Mutating a nanobody against the immunity protein Imm6

The nanobody in this study covers a largely helical surface of Imm6, an immunity protein from Clostridium, where nonpolar side chains lie among acidic ones. All structures and changes in binding described here come from computation, and none has been checked by experiment.

Target sequence: MIIKLDGICENGKAAVALIMSEITLNSIEQHNTEYKFCRDAIDMCWEWLEGGNVNKYEICSLIANDNKCLADITSNTEDDKLGNKYGTIMISVSYVAWQAYNKENNYHYPQYLEIIDDEYLVELIKDLIEIDKFITEEI

Starting nanobody: QVQLVESGGGLVQPGGRLRLSCAASGFRFRLFIMQWYRQSPGTERELVAAINPFNGKTDYGDSVKGRFTISRDNAKTTVYLEMNSLKPEDTATYYCSALVVAVEYWGRGTQVTVSS

Folding the sequences together gives this model.
């Protein structure tokens, strides 16, 4: 499948990333230990996108920091399927952080964001669609 | 569970060649930067080679440029290191690494010894 982001504005691309994270979070049971952190992280990114009082450093803090972050949640999860879901949310939040830097014309990214671009977002979408297609085709 | 299992190491004479493999499982291989690091006793791990997941862009340590080639096979979830013109200073434990954003996974390593 070919997915192109041509003609979508930068805020629209960030919204696409957040929609991927919403679809992914919907597949995680709400009683799961890390559900609330993921929910709060996605909510913070929506607040940023909607012009709220969230800055790029707060978004980056969701990805990596010395306390609780999506990178640690992902790497510490032993169940492969669940870990992959947290990883998807981490990548989506990372794309939003990358867009937040770009919106300020700040290209001095943290090193872990340097691989993030529109192609990476396209590949994340393709990967998620292939997983969903397999589930659908079982019927 | 994430697994990175290196193989293909061994003893080789100077000027020889080896091909290392790293078989990966437990994560979505296509989304990760794949890397080879090496470490000799008493030294820090150093980057040998890296390959990006989509555009195939590669990067090499200065001491191995022109001699080593990294490649990946997404269908087999395997990354390779072709090592040519091996020198005694290439003797090290070689580690496979997988990186996405701030998440990094490591293999146990495979020994390469270049005996003169």
């Amino acid at each position: 499948m070919i997915i192109k982001l041509d003609g979508i504005c930068e805020n629209g691309k960030a919204a696409v990333a957040l929609i991927m994270s919403e679809i992914t979070l919907n597949s995680i049971e709400q009683h799961n230990t890390e559900y609330k952190f993921c929910r709060d992280a996605i909510d913070m990114c929506w607040e940023w996108l909607e012009g709220g009082n969230v800055n790029k450093y707060e978004i980056c803090s969701l990805i990596a920091n010395d306390n609780k972050c999506l990178a640690d949640i992902t790497s510490n999860t032993e169940d492969d399927k669940l870990g992959n879901k947290y990883g998807t949310i981490m990548i989506s939040v990372s794309y939003v952080a990358w867009q937040a830097y770009n919106k300020e014309n700040n290209y001095h990214y943290p090193q872990y964001l340097e691989i993030i671009d529109d192609e990476y977002l396209v590949e994340l979408i393709k990967d998620l669609i292939e997983i969903d297609k397999f589930i659908t085709e079982e019927i | 569970q994430v697994q990175l299992v290196e193989s293909g190491g061994g003893l080789v004479q100077p000027g020889g060649r080896l091909r290392l493999s790293c078989a990966a499982s437990g994560f979505r291989f296509r989304l990760f930067i794949m890397q080879w690091y090496r470490q000799s006793p008493g030294t820090e791990r150093e980057l040998v080679a890296a390959i990006n997941p989509f555009n195939g862009k590669t990067d090499y340590g200065d001491s191995v440029k022109g001699r080593f080639t990294i490649s990946r096979d997404n269908a087999k979830t395997t990354v390779y290191l072709e090592m040519n013109s091996l020198k005694p200073e290439d003797t090290a434990t070689y580690y496979c690494s997988a990186l996405v954003v701030a998440v990094e996974y490591w293999g146990r390593g495979t020994q390469v010894t270049v005996s003169s």

Numbering runs sequentially along each chain and follows no antibody scheme. Every trial mutates the best nanobody so far, called the incumbent, and is compared with it.

Trial 1. In the binder's CDR3, Val100 touches target Ile91, Val103 meets target Ala71, Thr74 and Met90, and Tyr105 lies against target Ser75. What do V100Y, V103I and Y105E do?

Result: The mutant is a poorer predicted binder and is dropped. Tyr100 and Ile103 reach more of the target, but Glu105 only grazes Ser75, and binder Val101 loses target Ser94. The larger side chains may unseat the loop.

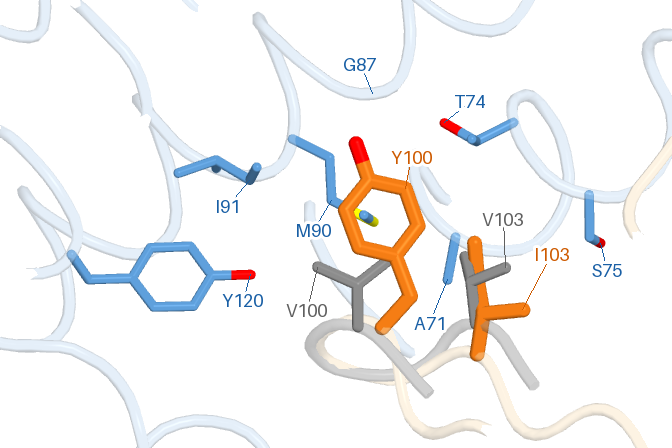
V103I and V100Y near target Ala71, Met90 and Ile91, with old side chains gray, new ones orange and target residues blue. Throughout, dashed lines are the polar contacts of just the one model drawn; the description keeps to bonds found in a majority of the models.

Trial 2. Binder Leu99, in CDR3, has no lasting contact with the target. What follows from L99G?

Result: The modelled interaction gets weaker, so the starting design stays. Gly99 makes no contact either; perhaps leucine supports the loop's shape.

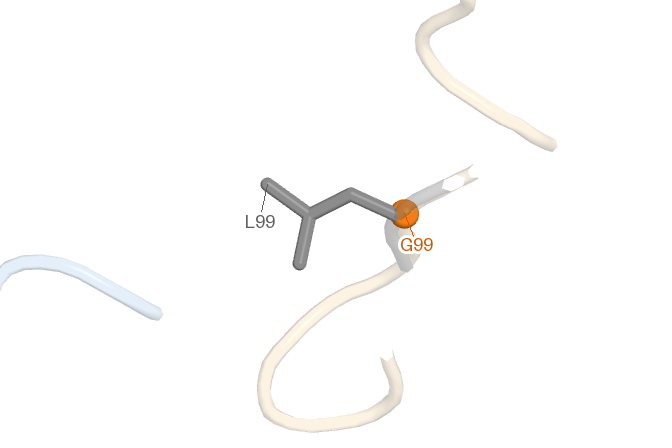
L99G, with no target residue close enough to draw.

Trial 3. In CDR1, Arg28 hydrogen-bonds to target Asn84 and Thr88 and pairs with Asp127. Binder Leu31 touches target Leu124 and Asp127, and its backbone bonds to Tyr120, while CDR3's Glu104 is uninvolved. How do R28I, L31R and E104Q fare?

Result: This design is expected to be a stronger binder and becomes the incumbent. Arg31 takes over the Thr88 hydrogen bond and Asp127 salt bridge, keeps the backbone bond and lies along target Ile91. Ile28 rests on Asn84, and Gln104 stays clear. Position 31 may be the better seat for arginine, though no mutation is isolated.

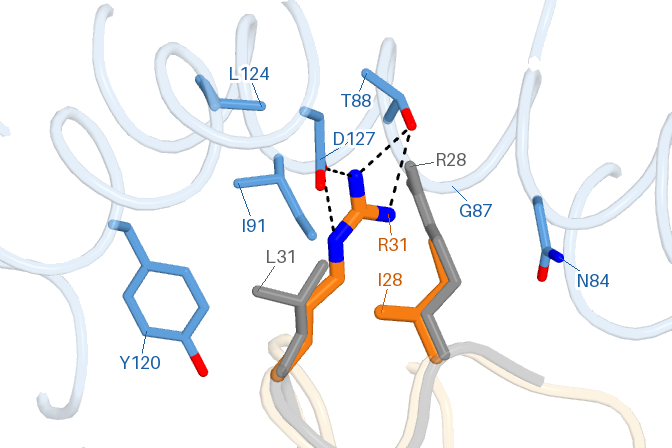
L31R and R28I near target Asn84, Thr88, Ile91 and Asp127.

Trial 4. CDR1's Ile33 rests on target Ile115, CDR2's Asn52 just brushes it, and binder Leu99 remains out of contact. What comes of I33L, N52R and L99G?

Result: They are expected to enhance affinity, and all are carried forward. Arg52 bonds to the Ile115 backbone and forms a salt bridge with target Asp117, while Leu33 and Gly99 only skim Ile115. Binder Pro53 and Val101 gain target Ile115 and Ile116, respectively. Since L99G alone was unfavorable, the new charge pair is a plausible source of the gain.

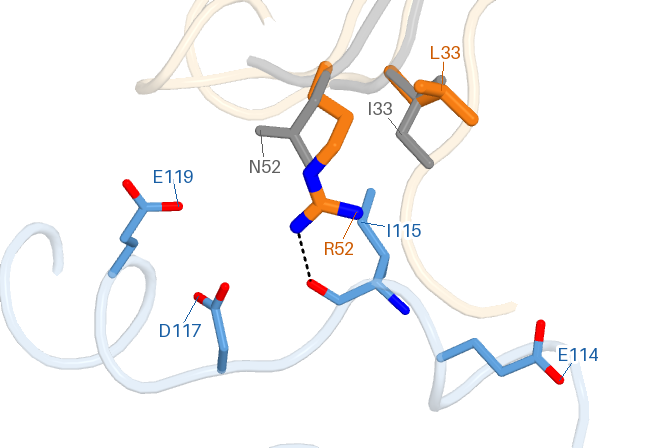
N52R and I33L beside target Ile115 and Asp117.

Trial 5. Binder Ile28 touches target Asn84, Arg31 links target Thr88 and Asp127, and Val100 meets target Ile91 and Tyr120. What happens with I28Q, R31N and V100I?

Result: The mutant is much less likely to bind, by the model, and is discarded. Gln28 still touches Asn84, but Asn31 offers only a hydrogen bond to Asp127, and Ile100 loses Tyr120. Arginine's reach and charge are probably missed.

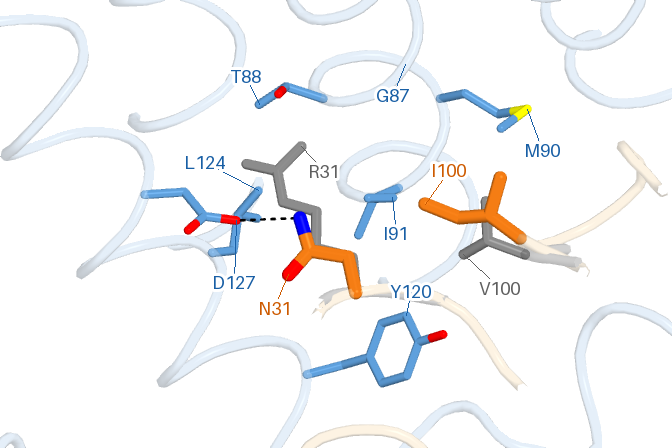
R31N and V100I near target Thr88, Ile91, Tyr120 and Asp127.

Trial 6. CDR1's Phe27 and Leu33 graze target Asn84 and Ile115, respectively, and binder Tyr105 touches target Ser75. What is the effect of F27H, L33V and Y105S?

Result: The modelled interaction gets far weaker, and the incumbent stands. The nanobody shifts position. His27 hydrogen-bonds to target Thr74, Thr77 and Asp80, and Val33 meets Ile115, but Ser105 loses Ser75 and binder Arg31 loses its backbone bond to target Tyr120. The new bonds apparently cannot offset the displacement.

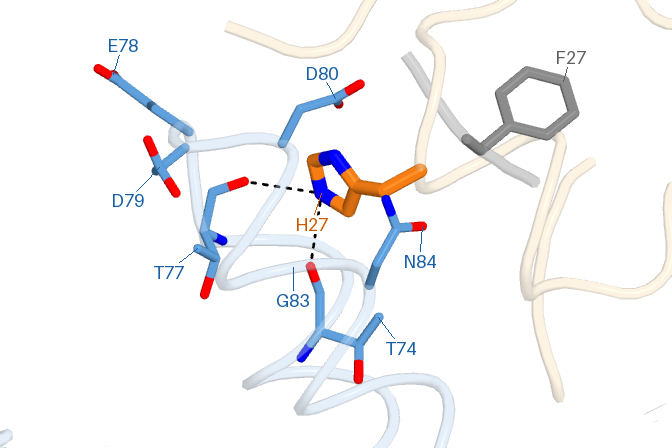
F27H near target Thr74, Thr77 and Asp80.

Trial 7. Binder Ile28 contacts target Asn84, Leu33 skims target Ile115, and CDR3's Ala102 sits against target Tyr112. How do I28T, L33A and A102V perform?

Result: This is a far poorer predicted binder and is not kept. Its placement on the target is too uncertain for contacts to explain why.

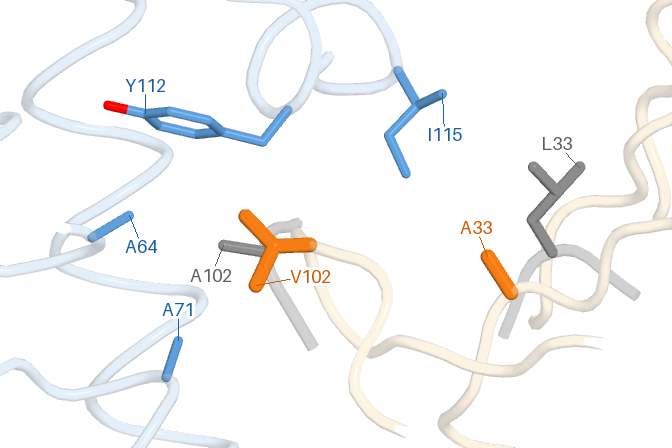
A102V and L33A with target Tyr112 and Ile115.

Trial 8. CDR1's Gly26 brushes target Asp80 and Asn84, binder Arg31 pairs with target Asp127, and CDR2's Phe54 lies across target Glu119, Tyr120 and Glu123. What do G26W, R31S and F54Y bring?

Result: They are expected to reduce affinity sharply and are rejected. Trp26 finds target Thr74, and Tyr54 keeps Tyr120 and Glu123. However, Ser31 merely hydrogen-bonds to Asp127, and binder Arg52 loses target Asp117. The missing salt bridges may explain the decline.

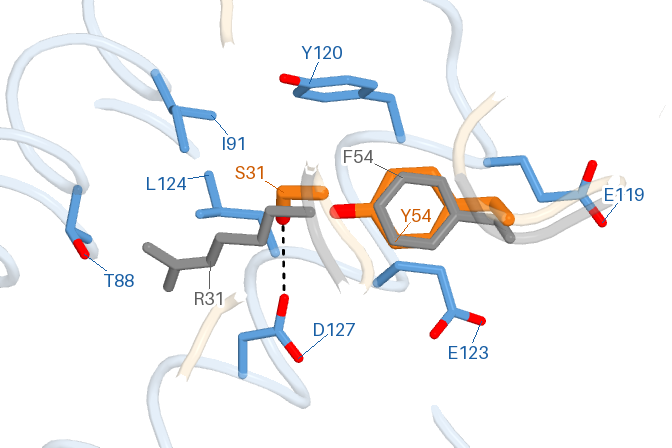
R31S and F54Y near target Tyr120, Glu123 and Asp127.

Trial 9. Binder Phe27 grazes target Asn84, while Phe54 and Val100 both touch target Tyr120. What about F27I, F54Y and V100A?

Result: By the model, this variant is far less likely to bind, so the incumbent remains. No reliable binding arrangement emerges, leaving the cause open.

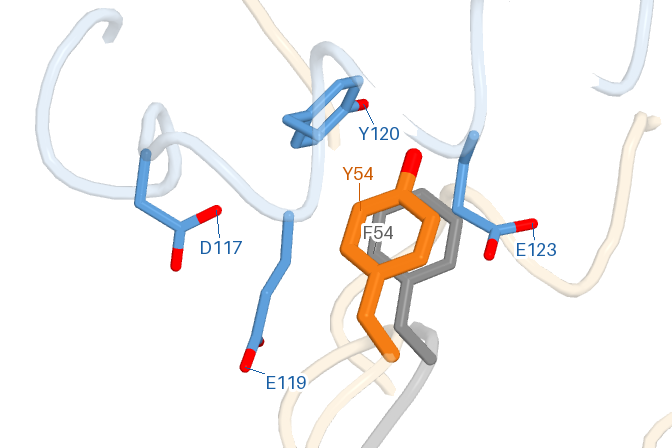
F54Y with target Glu119, Tyr120 and Glu123.

Trial 10. Binder Gly26 skims target Asp80, Val100 meets target Ile91, and Val101 nestles among target Met90, Ser94, Tyr112 and Ile116. What follows from G26P, V100I and V101K?

Result: The design is expected to be a much weaker binder and is set aside. It cannot be placed with confidence. Putting lysine's charge into a mostly nonpolar pocket could be costly, but that is conjecture.

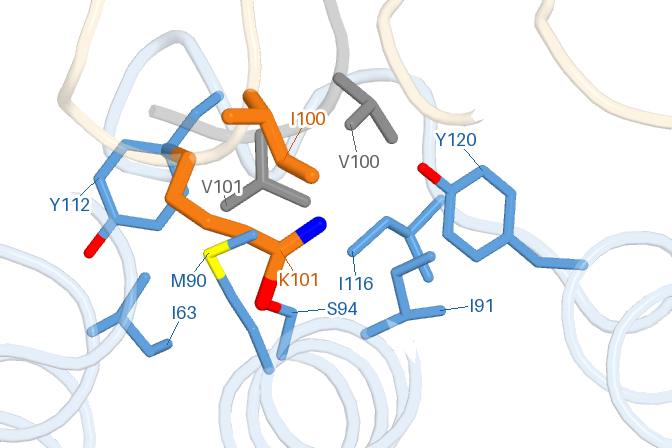
V101K and V100I near target Met90, Ile91, Tyr112 and Ile116.

Trial 11. Binder Phe54 covers target Glu119, Tyr120 and Glu123. What does F54R do on its own?

Result: The modelled interaction weakens greatly, and Phe54 stays. Arg54 leaves Glu123 and pairs with target Asp117, while binder Arg52 loses its bonds to Asp117 and Ile115. The arginines seem to compete for the same partner.

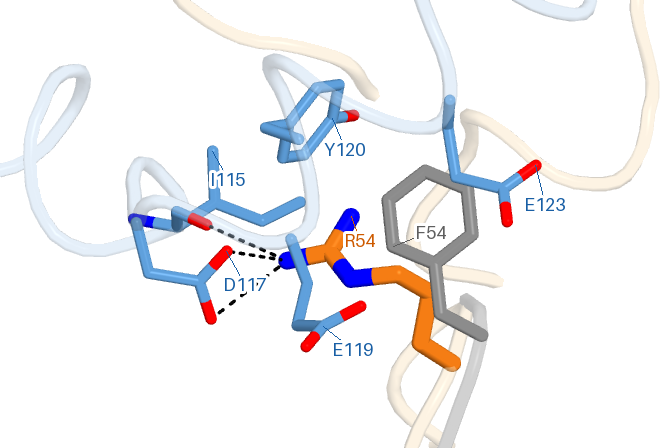
F54R near target Asp117, Glu119 and Tyr120.

Trial 12. Binder Arg31 bonds to target Thr88 and Asp127, Arg52 to target Ile115 and Asp117, and Val100 touches target Ile91 and Tyr120. How do R31K, R52Y and V100L compare?

Result: The mutant is a poorer predicted binder and goes no further. Lys31 keeps Asp127 but loses Thr88, Tyr52 leans on Ile115 without a salt bridge, and Leu100 adds target Met90. The extra nonpolar contact probably does not repay the lost polar bonds.

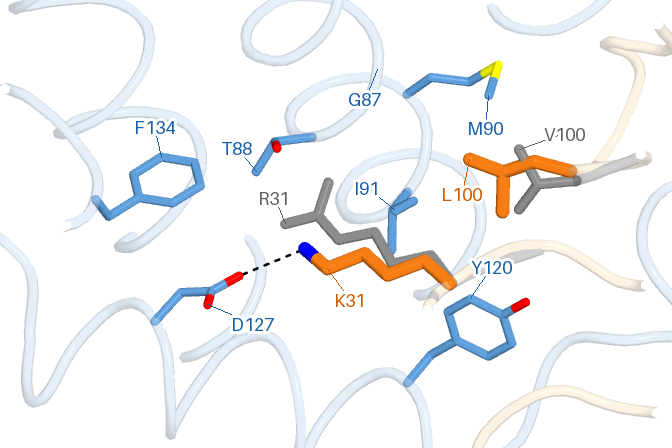
R31K and V100L near target Thr88, Met90, Ile91 and Asp127.

Trial 13. CDR2's Lys57 makes no steady contact with the target. Does K57R matter?

Result: It is expected to enhance affinity, giving a new incumbent. Arg57 also stays off the target, although binder Arg31 now lies more closely against target Thr88. The contacts offer no clear explanation.

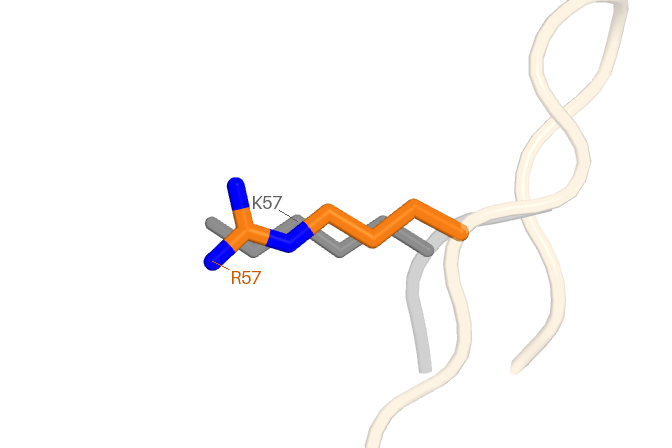
K57R, with no target residue within drawing distance.

Trial 14. Binder Phe54 still spans target Glu119, Tyr120 and Glu123. What happens with F54Q?

Result: This design is much less likely to bind, by the model, and is dropped. Gln54 hydrogen-bonds to target Asp117 and the Ile115 backbone but, like arginine, gives up Glu123. Farther away, binder Ile28 loses its contacts with target Phe134 and Glu138. A flat, nonpolar ring appears to suit this surface better than a flexible polar chain.

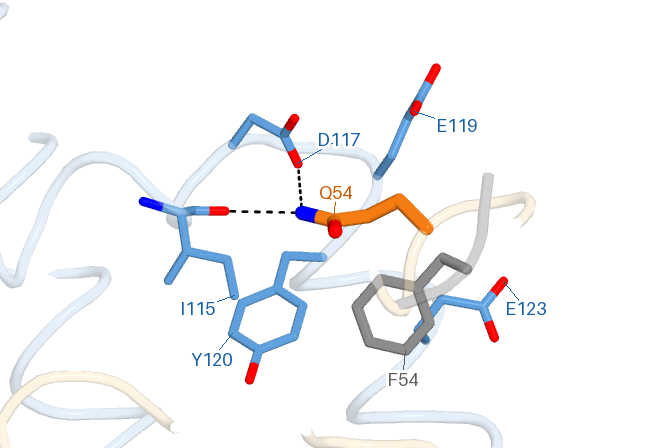
F54Q near target Ile115, Asp117 and Tyr120.

Trial 15. Binder Arg31 bonds to target Thr88 and Asp127, Leu33 grazes target Ile115, and CDR2's Asn55 hydrogen-bonds to target Glu119. What do R31W, L33Q and N55T do?

Result: A far weaker binder is expected, so the incumbent holds. Trp31 covers Thr88 and target Ile91 but forms neither of arginine's side-chain bonds. Gln33 remains marginal, and Thr55 loses the Glu119 bond. Bulk seems a poor substitute for these polar links.

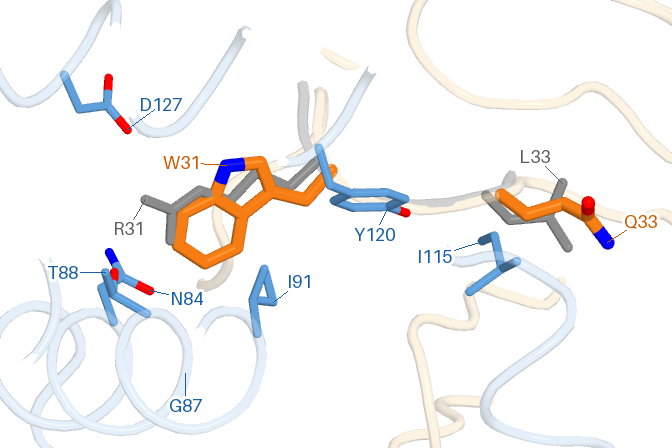
R31W and L33Q near target Thr88, Ile91, Ile115 and Asp127.

Trial 16. CDR1's Arg30 pairs with target Asp127 and Glu138, binder Arg31 with Asp127, and CDR2's Pro53 touches target Ile115. What comes of R30K, R31S and P53A?

Result: They are expected to reduce affinity substantially and are not adopted. Lys30 keeps only Asp127, Ser31 trades the salt bridge for a hydrogen bond, and Ala53 loses Ile115. The shorter side chains probably lack the necessary reach.

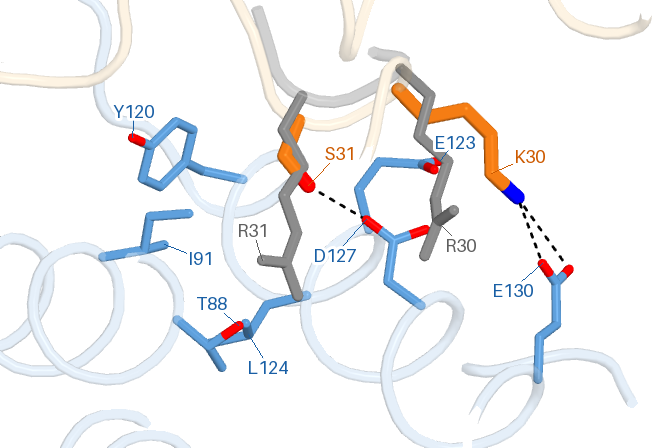
R31S and R30K near target Thr88 and Asp127.

The best design overall is that of trial 13, carrying R28I, L31R, I33L, N52R, K57R, L99G and E104Q. It is a far better predicted binder than the start, and its interface is modelled with confidence.

Final nanobody: QVQLVESGGGLVQPGGRLRLSCAASGFIFRRFLMQWYRQSPGTERELVAAIRPFNGRTDYGDSVKGRFTISRDNAKTTVYLEMNSLKPEDTATYYCSAGVVAVQYWGRGTQVTVSS

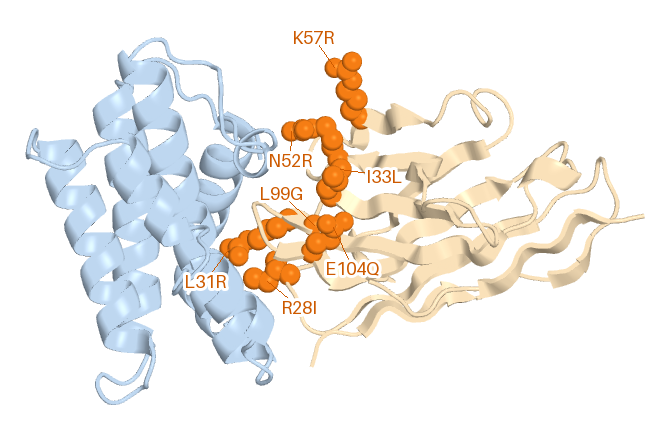
The final complex, with the target pale blue, the binder pale orange and side chains that differ from the start as orange spheres.

The predictions favor long, positive side chains facing this target's acids: binder Arg30 and Arg31 at target Asp127, and Arg52 at target Asp117. Arg31 also bonds to target Thr88 and lies along Ile91, and every design replacing it fares worse, though always with other mutations present. Binder position 54 favors phenylalanine over target Tyr120 and Glu123. Small nonpolar residues at binder positions 100 to 103 cover target Ala71, Met90, Ile91 and Tyr112, although that preference rests on combined mutations.

The predictions argue against arginine or glutamine at binder position 54 and, more tentatively, against shortening the arginines or adding bulk or charge to the CDR3 tip. New hydrogen bonds or salt bridges are not favored when they come at the expense of established contacts.